The target is the bacterial sporulation stage III transcriptional regulator SpoIIID.

Target sequence: MLTEEYGRERCETIAEYIIRTKDTVRGAAAEFGVSKSTVHKDITERLGKISPSLSAAVKSVLEQNKAERHLRGGEATKQKYRRMKKN

Starting nanobody sequence, numbered sequentially along the chain: QVQLVESGGGLVQAGGSLRLSCAVSGRTDSIIVVGWFRQAPGKEREFVAGIRLISGRAYVADSAKGRFTISRDNAKNSVYLQMDSLKPEDTALYYCAADKTPRFRGAVSESEYDYWGQGTQVTVSS

Predicted complex (target, then binder):
Amino acid sequence: MLTEEYGRERCETIAEYIIRTKDTVRGAAAEFGVSKSTVHKDITERLGKISPSLSAAVKSVLEQNKAERHLRGGEATKQKYRRMKKN
Amino acid sequence: QVQLVESGGGLVQAGGSLRLSCAVSGRTDSIIVVGWFRQAPGKEREFVAGIRLISGRAYVADSAKGRFTISRDNAKNSVYLQMDSLKPEDTALYYCAADKTPRFRGAVSESEYDYWGQGTQVTVSS
């Protein structure tokens, strides 16, 4: 019961953070002090049951991050991360 | 680095309505949840309603369910609390609050909120 509430809040919060900041799974893991595998499972396995719309939105961000990484080897992600941290 | 300014409070008769506004400014892109709390004289501050800005999922205290509605307008960086069927027991100073670093305790916990407004007074006369 308490664990379910925590899990829902964690999934939603991590997803909303990624959507807002355009950060990576690794960046989100660091931000919230959780493992990369926890973030990945939250986003890919758990979130779709909780909020299909958030799941779709966060997957779109992560796919765009992956495409940008292939083009610039991670420089675009660093620029987005630095710009967002200034806010 | 986030400022919250409440408005819309006032004096209203029982059964009436008020709409509170919370204008959020500063570094607003980090905020995930905005909540409304209230405090009557001599009582502890209590949660009223909260909303997740991205998803729009709302949390409403049992005492306010069916009477109060929380909404947001992300284009205006504003959150609204529509209060209907007001009772004298709703008389309180109403605070808007925003998170910065969520701890996954849900929108109802005061500990989830890092930024607080000065409050707007709501007085409901019988």

Nothing here is measured in a laboratory: all structures and effects on binding are computed predictions.

## Variant 1

Q: Is binding to the target preserved when the nanobody carries p.Arg52Lys/p.Ala107Lys?

A: No, predicted binding is greatly reduced, so the starting nanobody remains the best design so far. Its Arg52, in CDR2, forms salt bridges with target Glu9, Glu12 and Glu16 and a hydrogen bond with Thr13. Lysine keeps the charge but lacks the branched guanidinium group that can engage several partners. Binder Ala107 has no stable contact, though its mutation may also matter. The variant cannot be placed reliably on the target, so its own contacts are unknown.

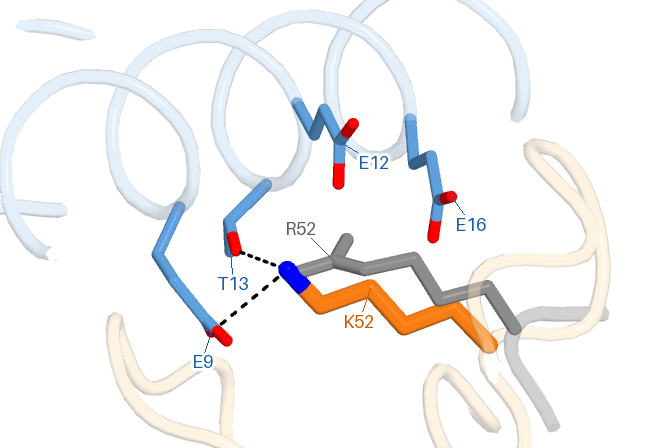
The p.Arg52Lys site, with the old side chain in gray, the new one in orange, and target Glu9, Glu12, Thr13 and Glu16 in blue. Here and below, any dashes link polar atoms that lie close in one sampled model; the text follows the consensus of the predictions, so the two can differ.

## Variant 2

Q: Does p.Ser30His/p.Phe104Ser make a better, worse or equivalent binder?

A: A worse binder, by prediction. Binder Phe104, in CDR3, rests against target Tyr6, Glu9, Arg10, Thr13 and Phe32, while binder Ser30 only grazes target Arg20. Serine is probably too small and polar to replace the ring, though no dependable model of the complex confirms this.

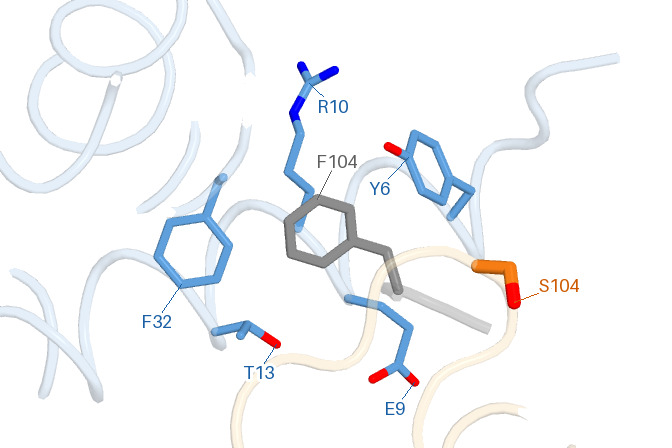
The p.Phe104Ser site with target Tyr6, Glu9, Arg10, Thr13 and Phe32.

## Variant 3

Q: Is p.Arg27Lys/p.Arg57Gln likely to improve, impair or maintain binding?

A: It is predicted to impair binding severely. Binder Arg27 makes no lasting contact, but binder Arg57 pairs with target Glu9 and Glu12 while lying against target Arg8. Neutral glutamine would ease repulsion from Arg8, yet losing the salt bridges plausibly costs more.

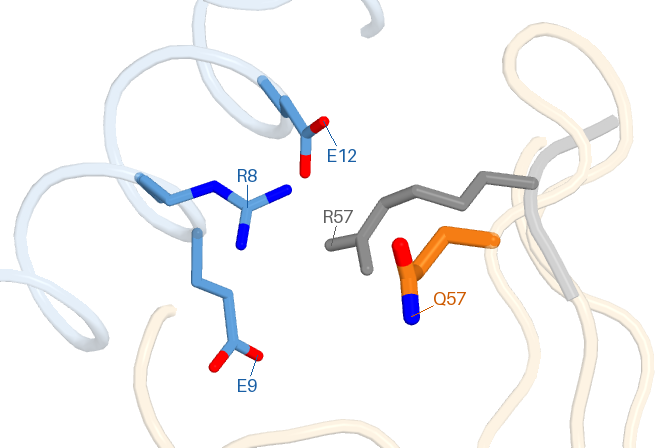
The p.Arg57Gln site with target Arg8, Glu9 and Glu12.

## Variant 4

Q: Would p.Ile32Val/p.Arg52Ala be a step backward for this binder?

A: Yes, modelled binding worsens sharply. Binder Ile32 and Arg52 both lean on target Glu16. Valine shortens the first side chain, and alanine removes the reach and charge of the second, probably leaving the target's acidic patch without a key partner.

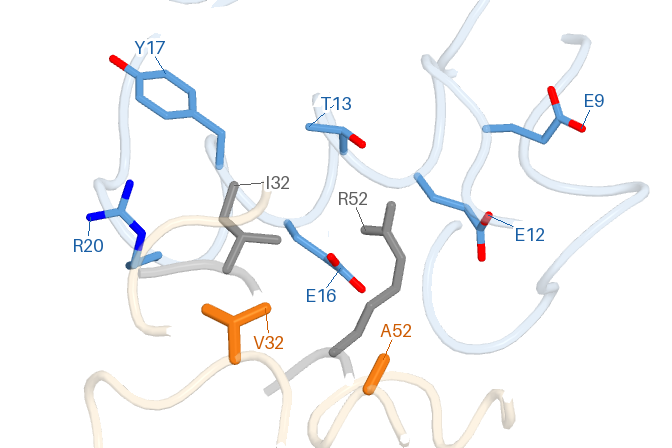
The p.Ile32Val/p.Arg52Ala sites with target Glu9, Glu12, Glu16 and Arg20.

## Variant 5

Q: Is binding to the target enhanced by p.Arg27Leu/p.Arg57His?

A: No, it is predicted to be diminished. Histidine is shorter than arginine and mostly uncharged at neutral pH, so it is unlikely to keep binder Arg57's salt bridges to target Glu9 and Glu12. An indirect effect from binder position 27 cannot be excluded.

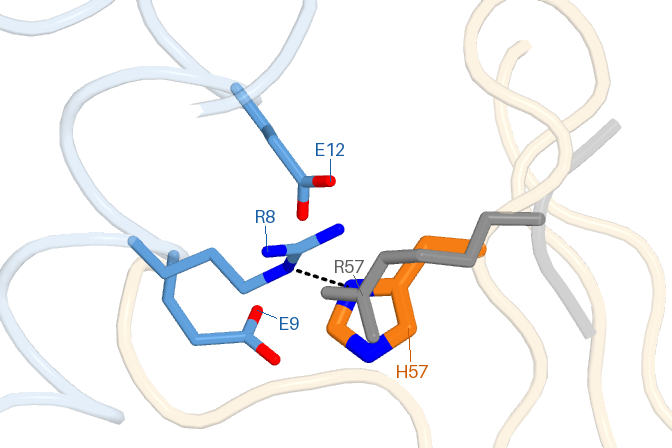
The p.Arg57His site with target Arg8, Glu9 and Glu12.

## Variant 6

Q: Is binding preserved in the p.Arg52Tyr/p.Phe104Trp variant?

A: No, computed binding is much reduced. Tyrosine at binder position 52 offers the target's glutamates no positive charge. Tryptophan keeps binder position 104 aromatic, but may be too bulky for the surface around target Tyr6 and Phe32. The two effects cannot be separated.

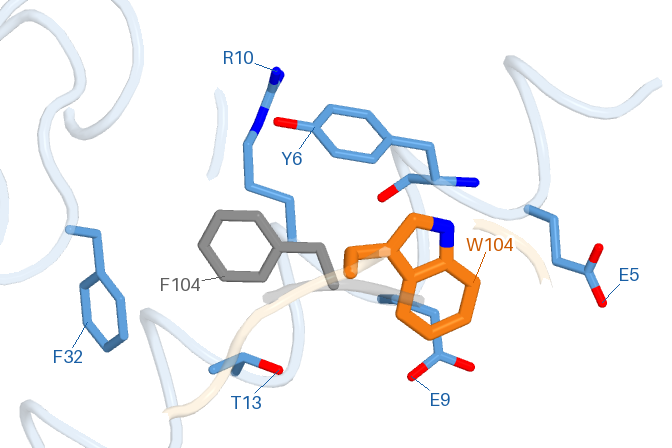
The p.Phe104Trp site, overlaid on the earlier design's pose, with target Tyr6, Arg10, Thr13 and Phe32.

## Variant 7

Q: How does p.Arg52His/p.Phe104Leu compare: better, worse or equivalent?

A: It is a far worse binder in the prediction. Histidine probably cannot span the target glutamates as binder Arg52 does. Leucine keeps binder position 104 hydrophobic but gives up the flat ring that lies against target Tyr6 and Phe32.

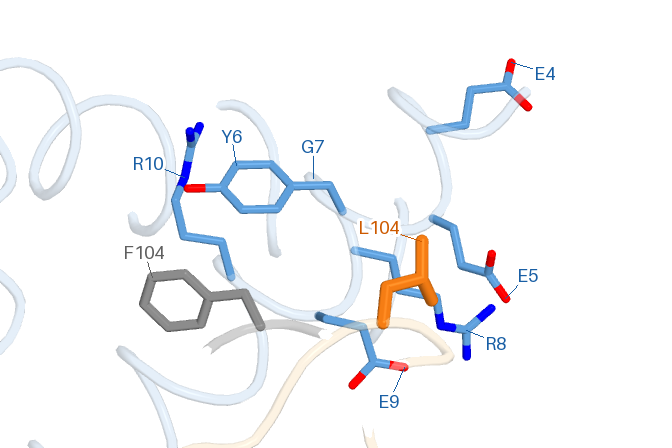
The p.Phe104Leu site, overlaid on the earlier design's pose, with target residues Glu4 through Arg10.

## Variant 8

Q: Should p.Arg52Tyr/p.Tyr59Phe improve, impair or maintain binding?

A: It is expected to impair binding greatly. Binder Tyr59 touches target Glu9 and hydrogen-bonds to it, and phenylalanine lacks the hydroxyl for such a bond. With binder Arg52 also replaced, the likely problem is lost polar pairing along the acidic patch.

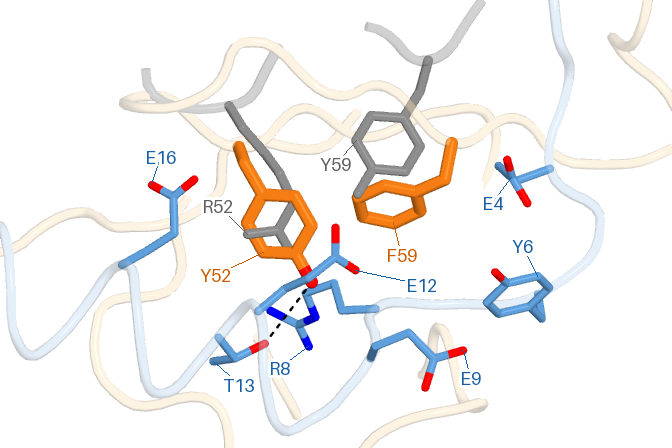
The p.Arg52Tyr/p.Tyr59Phe sites with target Glu9, Glu12, Thr13 and Glu16.

## Variant 9

Q: Would p.Asp29Arg/p.Ser55Asn set this binder back?

A: Yes, predicted binding worsens markedly. Binder Asp29 hydrogen-bonds to target Arg20 through the backbone, a link that another residue could in principle keep. Binder Ser55 hydrogen-bonds to target Glu16 and sits against target Leu54, where the larger asparagine may fit poorly.

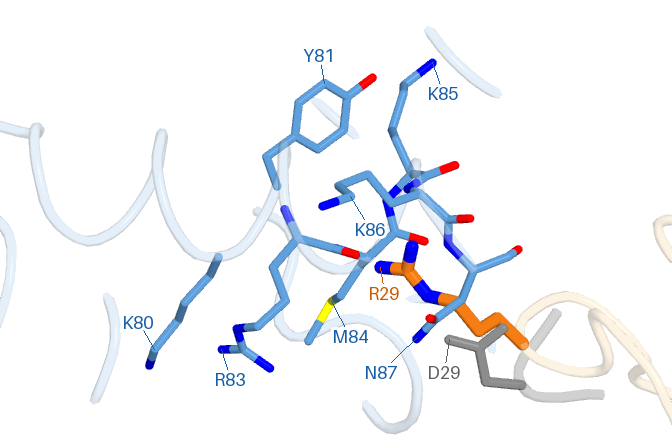
The p.Asp29Arg site, overlaid on the earlier design's pose, with target Lys80, Tyr81 and Arg83 through Asn87.

## Variant 10

Q: Does p.Asp29Glu/p.Ser55Asn enhance binding?

A: No, modelled binding is strongly diminished. This time binder position 29 keeps its negative charge, yet the outcome matches variant 9. Suspicion falls on the shared asparagine, which may disturb the hydrogen bond to target Glu16, although it is not tested alone.

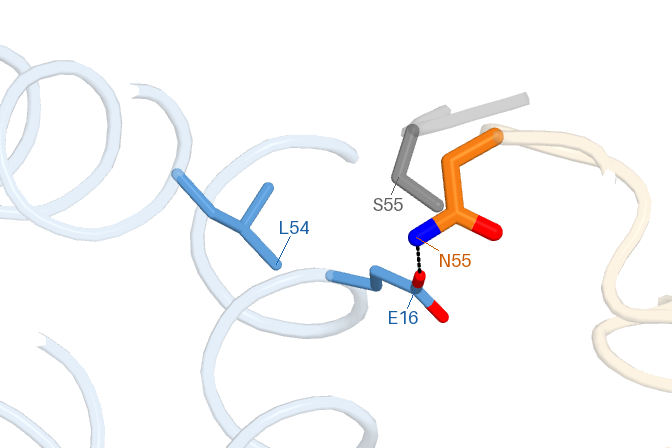
The p.Ser55Asn site with target Glu16 and Leu54.

## Variant 11

Q: Does the p.Leu53Pro/p.Phe104Ile variant preserve binding?

A: No, predicted binding is reduced. Binder Leu53 only brushes target Arg20, but proline could distort CDR2 right beside binder Arg52. At binder position 104, branched isoleucine may cover target Tyr6 and Phe32 less well than a ring does.

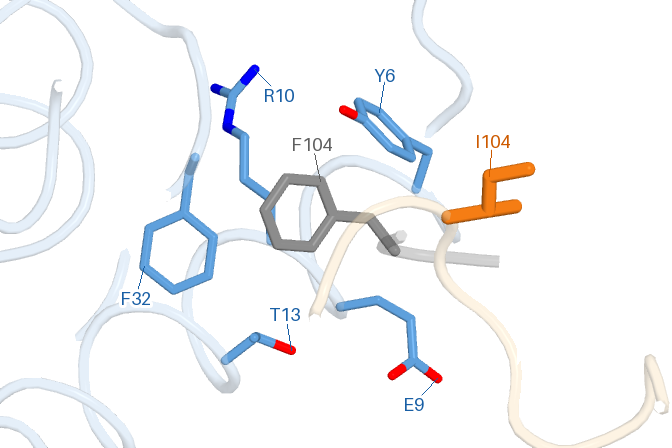
The p.Phe104Ile site with target Tyr6, Glu9, Arg10, Thr13 and Phe32.

## Variant 12

Q: Is p.Arg52Asn/p.Ala107Tyr a better binder, a worse one or equivalent?

A: A much worse one, as computed. Asparagine can form hydrogen bonds, but it is short and neutral, which suggests that polarity alone cannot replace binder Arg52 among the target's glutamates. Tyrosine adds bulk at binder position 107, previously without a stable contact, to unknown effect.

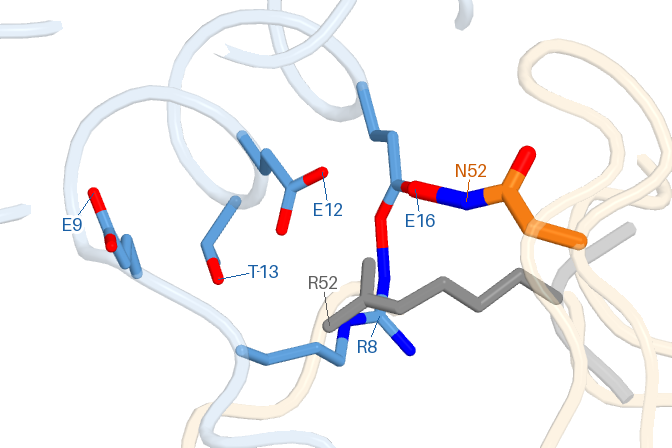
The p.Arg52Asn site with target Glu9, Glu12, Thr13 and Glu16.

## Variant 13

Q: Would you expect p.Val33Ala/p.Gly106Asp to improve, impair or maintain binding?

A: It is predicted to impair binding heavily. The contacts do not explain this: binder Val33 has no persistent target partner, and binder Gly106 only skims target Glu9. Alanine might weaken support for the binding loops, or aspartate might be awkward in this setting.

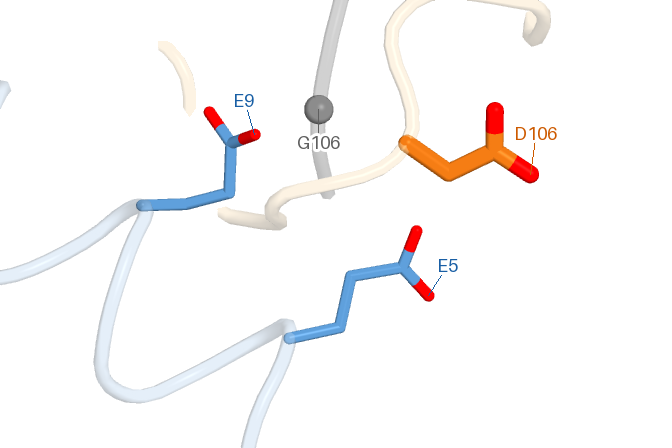
The p.Gly106Asp site, overlaid on the earlier design's pose, with target Glu5 and Glu9.

## Variant 14

Q: Is p.Thr28Asn/p.Ser55Asp a step backward?

A: Yes, a large one for predicted binding. Binder Thr28 hardly meets target Arg20, whereas binder Ser55 hydrogen-bonds to target Glu16. Aspartate would put a negative charge beside that glutamate, plausibly turning attraction into repulsion.

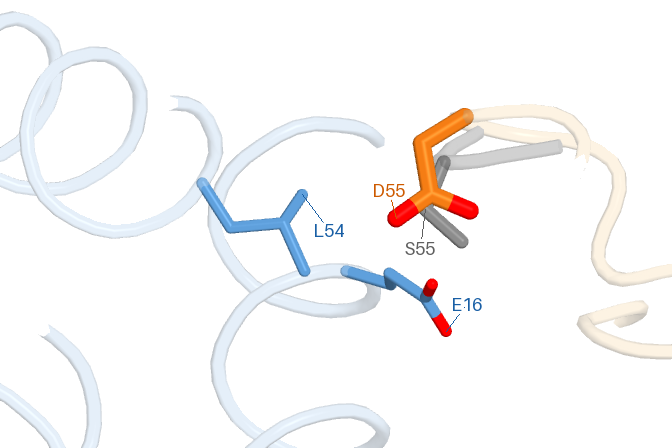
The p.Ser55Asp site, overlaid on the earlier design's pose, with target Glu16 and Leu54.

## Variant 15

Q: Is binding enhanced in the p.Ile31Leu/p.Arg52Ala variant?

A: No, computed binding falls steeply. Binder Ile31 holds target Arg20 through a backbone hydrogen bond that leucine could retain. Losing binder Arg52's salt bridges is the likelier cause, since every variant lacking that arginine fares far worse.

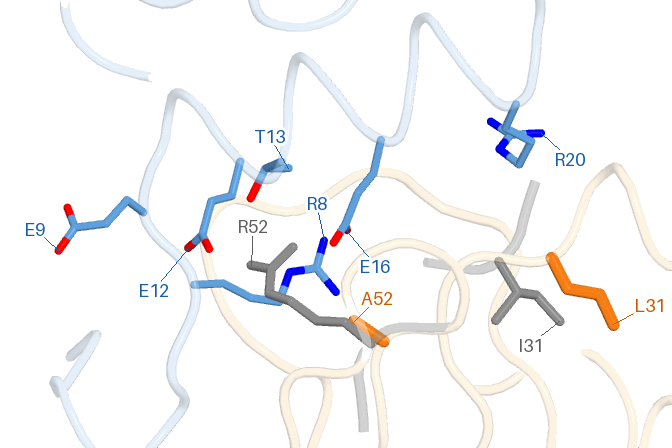
The p.Ile31Leu/p.Arg52Ala sites with target Glu9, Glu12, Glu16 and Arg20.

## Variant 16

Q: Is binding to the target preserved in the p.Ser30Ala/p.Ile32Tyr variant?

A: Preserved and improved, the prediction says, and this becomes the best design so far. Where binder Ile32 meets only target Glu16, Tyr32 lies against Glu16, Tyr17 and Arg20. Binder Ala30 gives up serine's glancing contact with Arg20. The ring's broader coverage of the helix probably explains the gain, though the mutations are not tested separately.

Elsewhere, binder Ser55 gains a backbone hydrogen bond to target Glu16 but leaves target Leu54. Binder Arg57 gains a salt bridge to target Glu5 and packing against Glu9, while binder Arg52 loses hold of target Glu12.

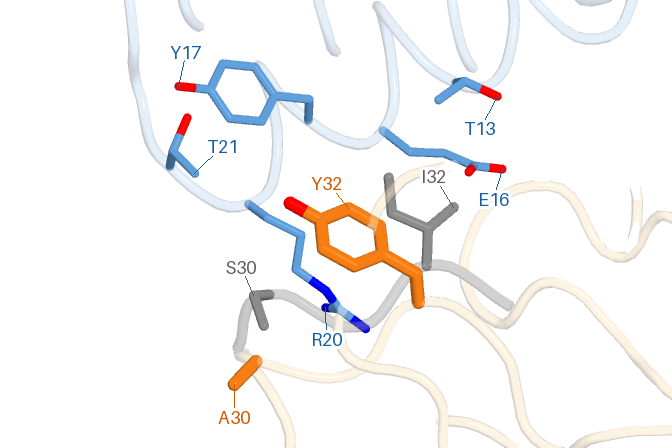
The p.Ser30Ala/p.Ile32Tyr sites with target Thr13, Glu16, Tyr17, Arg20 and Thr21.

## Variant 17

Q: Added to variant 16, does p.Gly106Asp/p.Ala107Ser give a better, worse or equivalent binder?

A: A better binder by prediction, and both mutations are carried forward. Binder Asp106 keeps the backbone hydrogen bond that Gly106 makes to target Glu9 in variant 16 and now also nestles against it, despite their like charges. Binder Ser107, like the alanine before it, has no stable contact.

Binder Arg52 regains its salt bridge to target Glu12, and binder Ser55 and Arg57 settle against target Leu54 and Arg8, respectively, while giving up the contacts they gained in variant 16. The benefit may come from this reseating. Since p.Gly106Asp also appears in variant 13, its effect may depend on context, or p.Val33Ala may account for that loss.

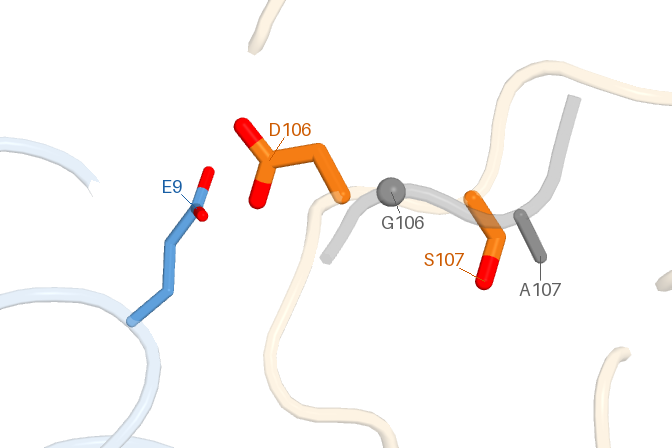
The p.Gly106Asp/p.Ala107Ser sites with target Glu9.

## Variant 18

Q: Is p.Tyr32Pro/p.Arg105Tyr likely to improve, impair or maintain binding?

A: It is predicted to impair binding severely relative to variant 17, so neither mutation is kept. Proline removes the binder ring that covers target Glu16, Tyr17 and Arg20, and may bend CDR1. Binder Arg105 has only a marginal contact with target Glu9, though its charge could matter near this acidic surface. No reliable structure of the variant is available to check either idea.

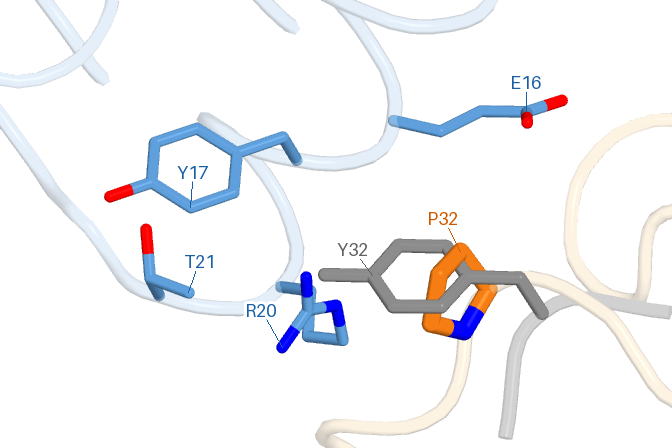
The p.Tyr32Pro site with target Glu16, Tyr17, Arg20 and Thr21.

## The final design

The best design overall is variant 17, carrying p.Ser30Ala/p.Ile32Tyr/p.Gly106Asp/p.Ala107Ser. It is predicted to bind far better than the starting nanobody, with moderate confidence in the modelled interface.

Final sequence: QVQLVESGGGLVQAGGSLRLSCAVSGRTDAIYVVGWFRQAPGKEREFVAGIRLISGRAYVADSAKGRFTISRDNAKNSVYLQMDSLKPEDTALYYCAADKTPRFRDSVSESEYDYWGQGTQVTVSS

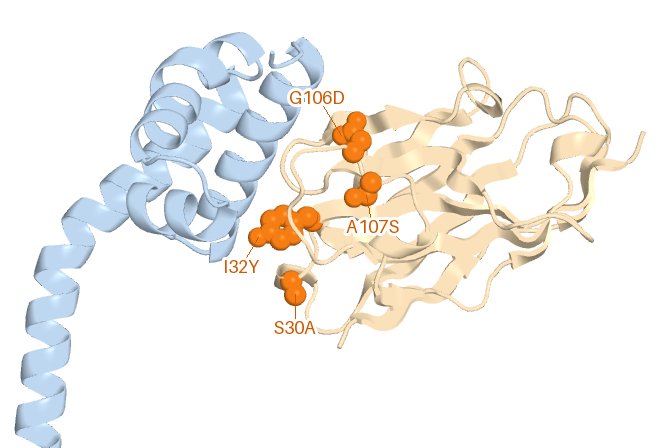
The whole final complex, with the target in pale blue, the binder in pale orange and the side chains that differ from the start as orange spheres.

## What this target wants from a binder

The predictions favor long, positive side chains facing the target's acidic helix. In the final model, binder Arg52 pairs with target Glu12 and Glu16 and hydrogen-bonds to Thr13, while binder Arg57 also pairs with Glu12.

They also favor aromatic rings on either side of those charges. Binder Tyr32 covers target Glu16, Tyr17 and Arg20, and binder Phe104 fits among target Tyr6, Arg10, Thr13, Ile14, Phe32 and Val34. The binder's hydrophobic Ile54 lies against target Glu16, Ile19 and Arg20, and its small, polar Ser55 hydrogen-bonds to Glu16. Backbone hydrogen bonds link binder Asp29 and Ile31 to target Arg20, binder Arg103 to target Thr13, and binder Asp106 to target Glu9, where the like charge is tolerated in this design.

The predictions disfavor variants that replace binder Arg52, even with lysine, neutralize Arg57, exchange Phe104, put asparagine or aspartate at position 55, or introduce proline at position 32 or 53. Because every variant pairs two mutations, these preferences are inferences, best supported where different substitutions at one position point the same way.